Nanobody design against a bacterial plasmid stabilization protein

The nanobody covered a strand near the target's N-terminus and the helical surface beside it, where exposed hydrophobic side chains lay among acidic and basic ones. Nothing was measured in a lab: every structure and every ranking was a computed prediction.

Target sequence: MTFKDVYILKDAVNDLEDGKIFYDQQELGVGDYFWDSVLADMESLMIHAGIHKKSNALHQMLAKRFPYVIYYEIKNDIVYVVAVLPMRRNPVWIIKKLEERS

Starting nanobody: QVQLQESGGGLVQPGGSLRLSCAASGSDYVPLEMGWYRQPPGKQREWVATISLNGKTNYADSVKGRFAISRDNAKNTVYLQMNDLKPEDTAVYYCNARTTRLESWGQGTQVTVSS

Predicted structure:
């Protein structure tokens, strides 16, 4: 069973860009690896969406290769990726950030 | 699905330049890939260039070095800078946008390279 599509919202693309900048500052080229890896994780939601932990109306998928969480929701069999945020942020900050995007 | 609207086509002399634009509207999601295709008179539509969400580009051999694709994810817009235009570049140019499963096309913009 696959979903109709996976849509990446603008705020999530901004999160990817921020992560890319962060990792390129650590070592040039790592930002592209971060981007490609996390994007591949998002694309896997075509098959795996709905199985991940859900809190505050959003599912949370751990990125496979980077310490990030992919937040998504499902509406009408379409997966919407809302945010891609570092997993070690203050939980109150995460909730507040996600509410700003709802 | 996004709605795609091309602009920037026209009549230009050989050796000239044009810049095509294509804006995606009708949603707040960002396509994974955007690109340009063209249909020369009497021929099938052919791929010209694509650009990924991360900015990685690919070009058909016939345009490599003369055309440059770029995108602005904040504006959901893709561009095609066409330099050193040749009569064989005459075609209707179509904007394309792709998600994981779906594909959207613009209505096309005419580019004519003639003296």
């Amino acid at each position: 069973m696959t979903f109709k599509d996976v849509y990446i919202l603008k705020d999530a693309v901004n999160d990817l860009e921020d992560g890319k900048i962060f990792y390129d500052q650590q070592e040039l080229g790592v930002g592209d690896y971060f981007w490609d890896s996390v994007l591949a994780d998002m694309e896997s939601l075509m098959i795996h969406a709905g199985i991940h932990k859900k809190s505050n109306a959003l599912h949370q998928m751990l990125a496979k290769r980077f310490p990030y969480v992919i937040y998504y929701e499902i509406k009408n069999d379409i997966v919407y990726v809302v945010a891609v945020l570092p997993m070690r942020r203050n939980p109150v900050w995460i909730i507040k950030k996600l509410e700003e995007r709802s | 699905q996004v709605q795609l609207q091309e602009s920037g086509g026209g009549l230009v002399q050989p050796g000239g330049s044009l810049r095509l634009s294509c804006a995606a509207s009708g949603s707040d999601y960002v396509p994974l890939e955007m690109g340009w295709y063209r249909q020369p008179p009497g021929k099938q539509r052919e791929w010209v260039a694509t650009i990924s969400l991360n900015g990685k580009t690919n070009y058909a051999d016939s345009v490599k070095g003369r055309f440059a694709i770029s995108r602005d994810n904040a504006k959901n817009t893709v561009y095609l800078q066409m330099n050193d235009l040749k009569p064989e570049d005459t075609a209707v140019y179509y904007c394309n946008a792709r998600t994981t499963r779906l594909e959207s096309w613009g209505q096309g913009t005419q580019v004519t390279v003639s003296s």

Residues are numbered sequentially along each chain, not by an antibody scheme. At the start, CDR1 lay along the target's Tyr7 and Ile8, CDR2 met the helical surface around Trp35, and CDR3 gathered around Asp5. Each step mutated the current lead, the best design so far, and was compared with it.

The first step put isoleucine in place of Val30, tyrosine in place of Thr99 and serine in place of Arg101, and ranked worse. Val30 had paired its backbone with the target's Ile8 and rested against Lys10 and Val13, while Thr99 and Arg101 had hydrogen-bonded to the target's Asp5. The variant had no reliable placement, so the cause stayed unclear.

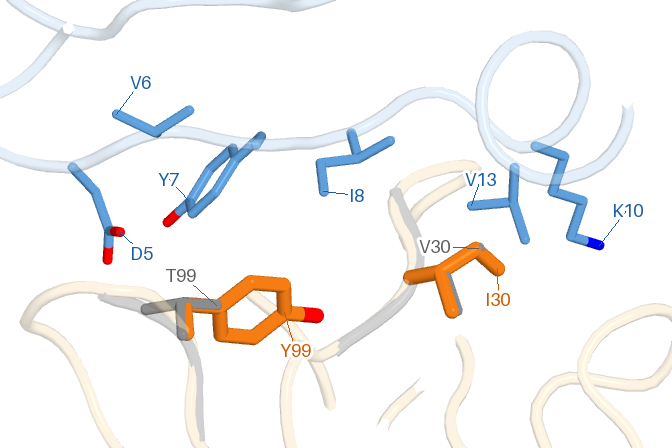
Isoleucine in place of Val30 and tyrosine in place of Thr99 near target Asp5, Tyr7 and Ile8, with old side chains gray, new ones orange and target residues blue. In every panel, a dashed line is a polar contact in that particular model; some don't hold up in repeat predictions, and the text doesn't count them.

Arginine in place of Asn54, in CDR2, ranked about the same and was not kept. Asparagine had hydrogen-bonded to the target's Lys20 and Asp32. Arginine kept the contact with Trp35 and formed salt bridges to Asp32 and Asp36, but the nanobody's Lys56 lost its own bridge to Asp36, so gains and losses may have cancelled.

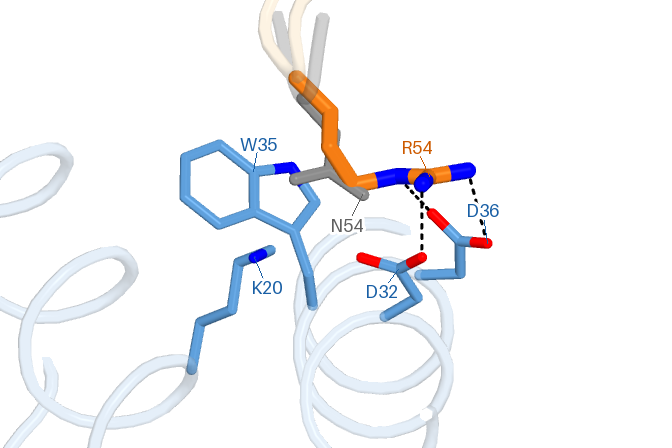
Arginine in place of Asn54, with target Lys20, Asp32, Trp35 and Asp36.

Valine in place of Asp28, with arginine in place of Leu102, ranked better and became the current lead. Position 28 kept its backbone hydrogen bond to the target's Lys10, while position 102 went from a backbone bond with the target's Asp5 to only grazing Asp5 and Tyr7. These contacts did not explain the gain.

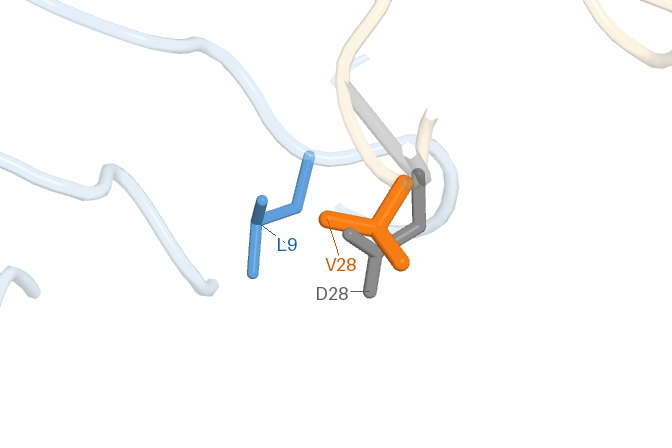
Valine in place of Asp28, beside target Leu9.

The design ranked worse with serine in place of both Tyr29 and Thr99. Ser29 still touched the target's Tyr7, and Ser99 kept the hydrogen bond to Asp5 but no longer reached Tyr7. The nanobody's Val28 gained contact with the target's Leu9, yet the smaller side chains probably left the Tyr7 ring less well covered.

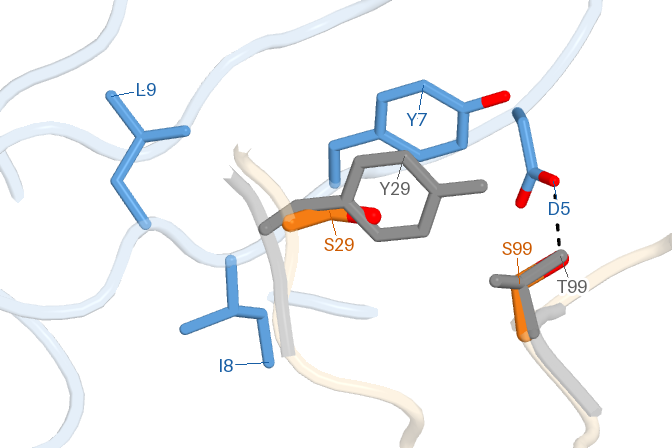
Serine in place of Tyr29 and Thr99, with target Asp5, Tyr7 and Leu9.

Aspartate in place of Asn54 ranked far worse. It still lay against the target's Trp35, but lost the hydrogen bonds to Lys20 and Asp32 and brought a negative charge close to Asp36. The nanobody's Leu32 also came away from the target's Ile8. Since aspartate and asparagine are nearly the same shape, charge repulsion was the likely cause.

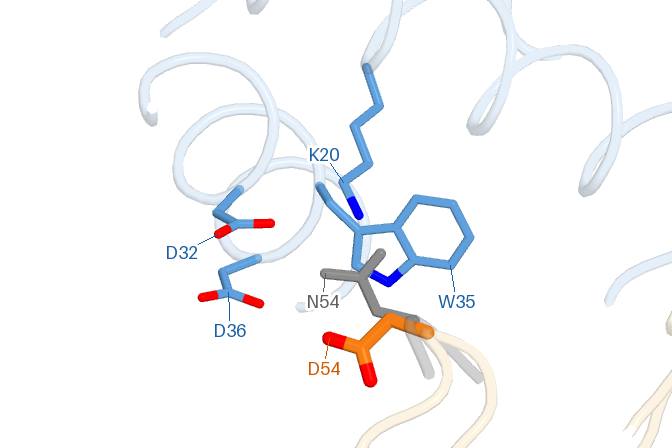
Aspartate in place of Asn54, with target Lys20, Asp32, Trp35 and Asp36.

With leucine in place of Arg101, in CDR3, the ranking was worse. In the current lead, arginine had lain against the target's Lys4, Asp5 and Met46. Leucine kept the backbone bond to Asp5, but of those packing partners retained only Met46, suggesting that arginine's long, flexible side chain suited this partly polar spot.

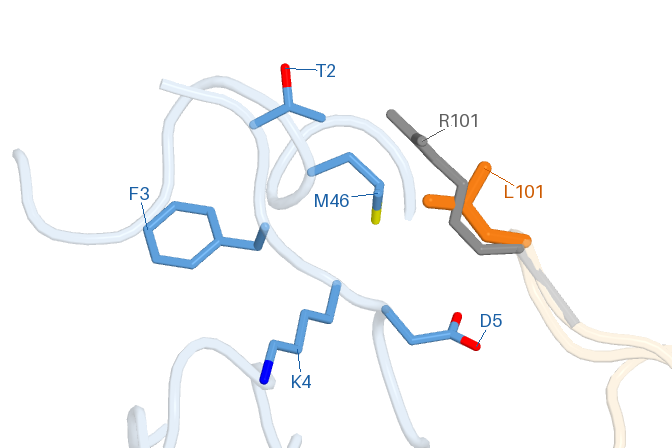
Leucine in place of Arg101, with target Lys4, Asp5 and Met46.

The next step combined aspartate in place of Val28, phenylalanine in place of Asn54 and tyrosine in place of Arg101, and ranked far worse. No dependable binding arrangement emerged. Phenylalanine could not have supplied Asn54's hydrogen bonds to the target's Lys20 and Asp32, and tyrosine removed Arg101's charge, but the effects could not be separated.

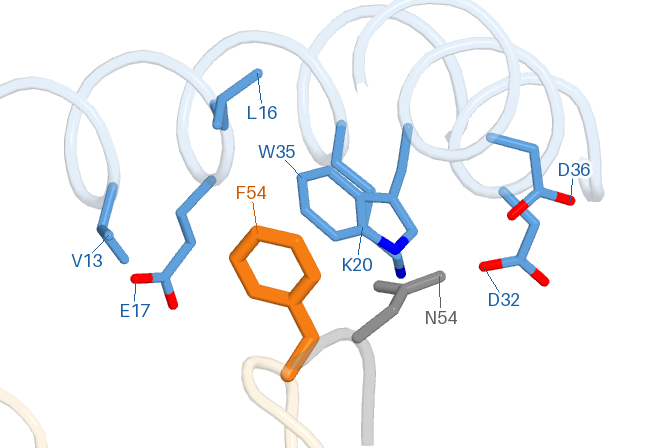
Phenylalanine in place of Asn54, with target Lys20, Asp32, Trp35 and Asp36.

Proline in place of Leu32, together with aspartate in place of Asn54, ranked far worse, and the complex was too uncertain to read. Leu32 had rested on the target's Ile8, and proline may have disturbed that contact or the CDR1 backbone. Aspartate at 54 had already been costly alone, so proline's share was unknown.

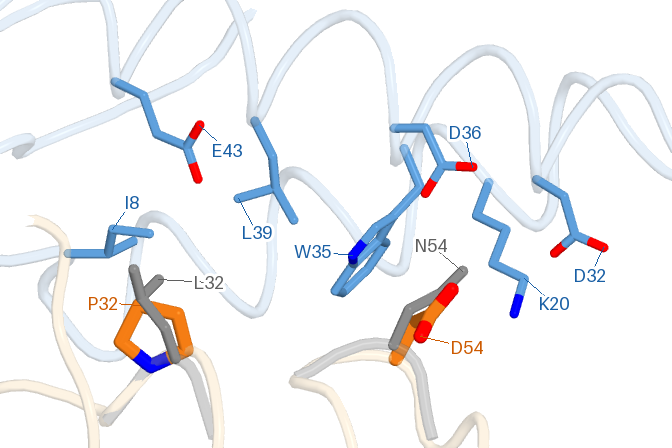
Proline in place of Leu32 and aspartate in place of Asn54, with target Ile8, Asp32, Trp35 and Asp36.

Asparagine in place of Thr99 ranked better and was carried forward. It gave up threonine's contact with the target's Tyr7, kept the hydrogen bond to Asp5 and added one to the Val6 backbone. The nanobody's Thr100 and Arg102 also gained hydrogen bonds to Asp5, and its Leu32 reached the target's Glu43. An amide both donates and accepts hydrogen bonds, which plausibly helped seat CDR3 against the strand.

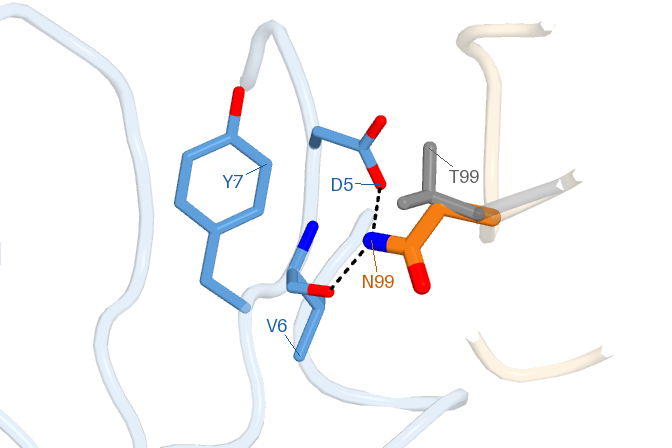
Asparagine in place of Thr99, with target Asp5, Val6 and Tyr7.

Leucine in place of Arg102 left the ranking about level, so arginine stayed. Arginine had hydrogen-bonded to the target's Tyr7 but sat near the positive charge of Lys4. Leucine had neither interaction and leaned on Asp5 instead. Both made the backbone bond to Asp5, which may have mattered more than the choice between them.

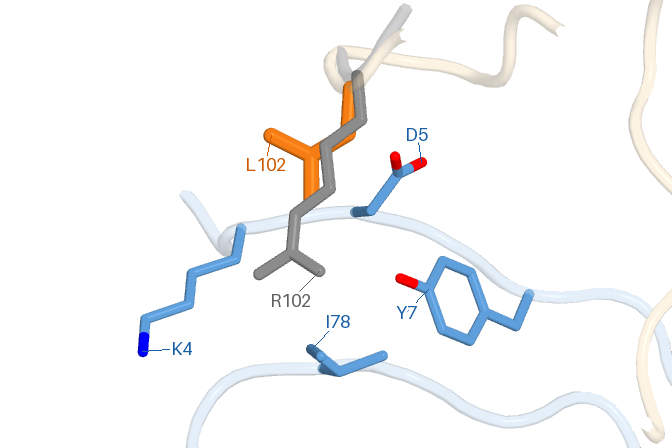
Leucine in place of Arg102, with target Lys4, Asp5 and Tyr7.

Aspartate in place of Tyr29 and histidine in place of Arg102 together ranked far worse. Both original residues had contacted the target's Tyr7, and the variant could not be placed with confidence. Exchanging an aromatic ring for a small charged group at 29 was a plausible cause, though neither mutation was tested alone.

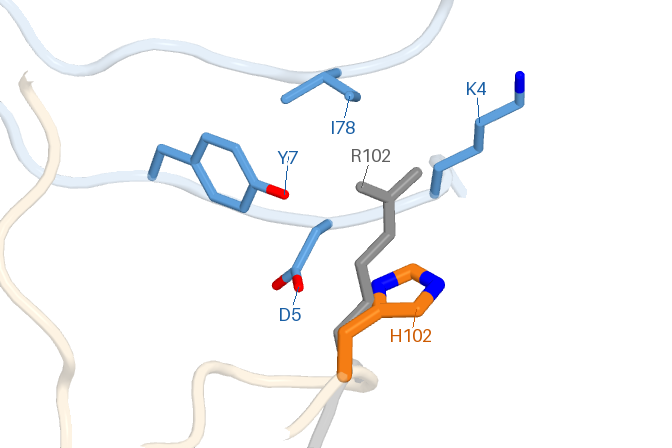
Histidine in place of Arg102, with target Lys4, Asp5 and Tyr7.

The ranking was far worse with glycine in place of Asn54 and aspartate in place of Asn99, and the modelled arrangement was unreliable. Glycine left no side chain to meet the target's Lys20, Asp32 and Trp35. Aspartate put a negative charge where an amide had bonded to the target's Asp5. Either could have been responsible.

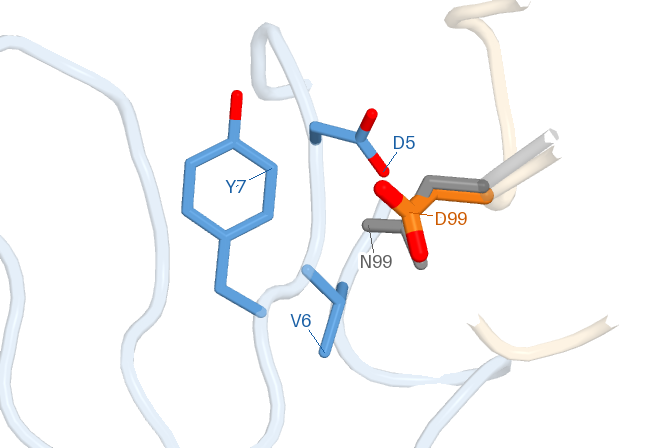
Aspartate in place of Asn99, with target Asp5, Val6 and Tyr7.

Phenylalanine in place of Arg101 ranked far worse. Arginine had by then been touching the target's Met1 and Met46; phenylalanine kept Met46 and made a backbone bond to Asp5. The nanobody's Arg102 settled against the target's Tyr7, but its Leu32 lost Glu43. As with leucine, a purely hydrophobic side chain seemed a poor substitute, although the contacts hardly explained so large a drop.

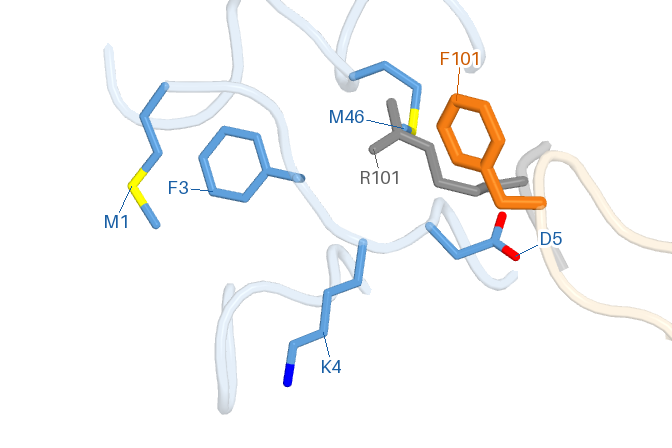
Phenylalanine in place of Arg101, with target Met1, Asp5 and Met46.

Aspartate in place of Val28, arginine in place of Asn54 and lysine in place of Arg98 ranked better, and all were kept. Arg54 again traded asparagine's hydrogen bonds for salt bridges to the target's Asp32 and Asp36, and the nanobody's Thr100 gained contact with the target's Glu43. Position 28 only brushed the target and 98 made no lasting contact, before or after. The salt bridges might have helped, but arginine alone had been neutral earlier, so the gain could be credited only to the combination.

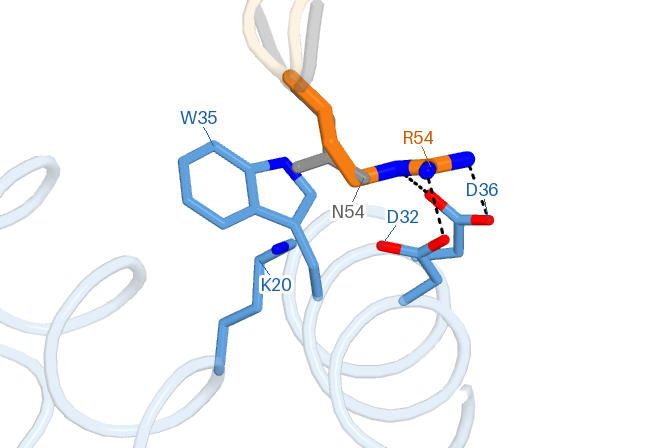
Arginine in place of Asn54, with target Lys20, Asp32, Trp35 and Asp36.

Asparagine in place of Tyr29, arginine in place of Leu32 and threonine in place of Leu53 ranked worse. Asn29 added a hydrogen bond to the target's Ile8 backbone, and Arg32 bonded to the Val6 backbone and formed a salt bridge with Glu43. However, Thr53 lost leucine's contact with the target's Val13, and the nanobody's Gln1 and Thr100 lost hydrogen bonds around the strand. The new polar contacts apparently did not repay those losses.

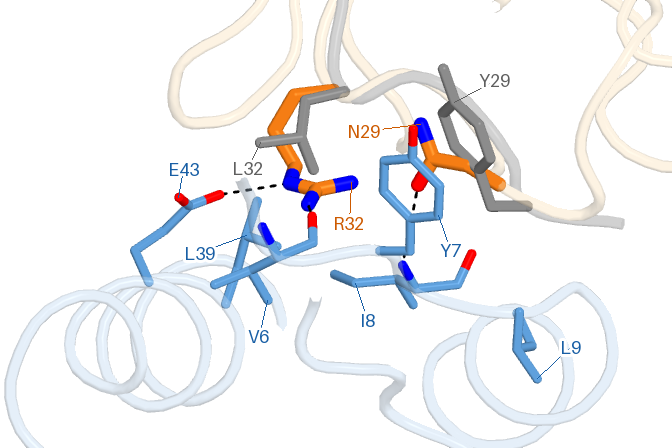
Asparagine in place of Tyr29 and arginine in place of Leu32, with target Val6, Tyr7, Ile8 and Glu43.

Phenylalanine in place of Tyr29, valine in place of Leu53 and alanine in place of Arg54 ranked worse. Phe29 stayed on the target's Tyr7, and Val53 kept Val13 and Trp35 while adding Leu39. Ala54 still touched Trp35 but lost the salt bridges to Asp32 and Asp36, the most likely explanation, though it was not isolated.

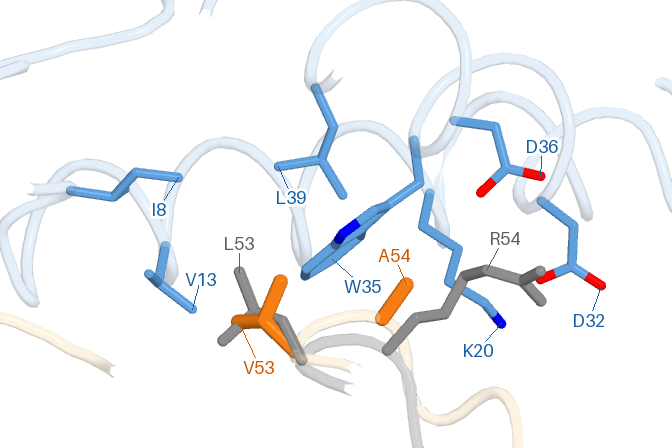
Valine in place of Leu53 and alanine in place of Arg54, with target Val13, Asp32, Trp35, Asp36 and Leu39.

The best design overall carried arginine in place of Asn54, lysine in place of Arg98, asparagine in place of Thr99 and arginine in place of Leu102, with position 28 back to aspartate. It ranked far better than the start, and its interface was predicted with confidence.

Final nanobody: QVQLQESGGGLVQPGGSLRLSCAASGSDYVPLEMGWYRQPPGKQREWVATISLRGKTNYADSVKGRFAISRDNAKNTVYLQMNDLKPEDTAVYYCNAKNTRRESWGQGTQVTVSS

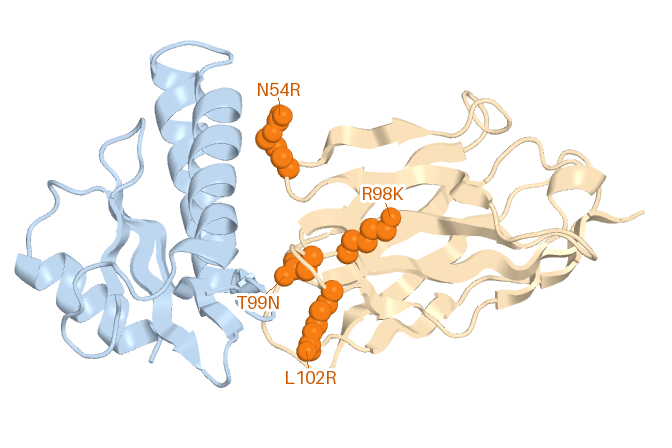
The whole final complex, with the target pale blue, the nanobody pale orange and side chains that differ from the start as orange spheres.

The predictions favored a CDR3 hydrogen-bonded around the target's Asp5 and Val6, with asparagine at nanobody position 99, threonine at 100 and arginine at 101, while 102 accepted arginine or leucine. They favored pairing Val30's backbone with the target's Ile8 and keeping hydrophobic cover from Tyr29 on the target's Tyr7, Leu32 on Ile8, and Leu53 on Val13 and Trp35, although mutations at those positions were tested only in combinations. Position 54 did best with a hydrogen-bond donor, asparagine or arginine, facing the target's acidic Asp32 and Asp36. The clearest things to avoid were a negative charge at 54 and leucine or phenylalanine at 101. Less certainly, the predictions also disfavored aspartate at 99 and small polar side chains at 29.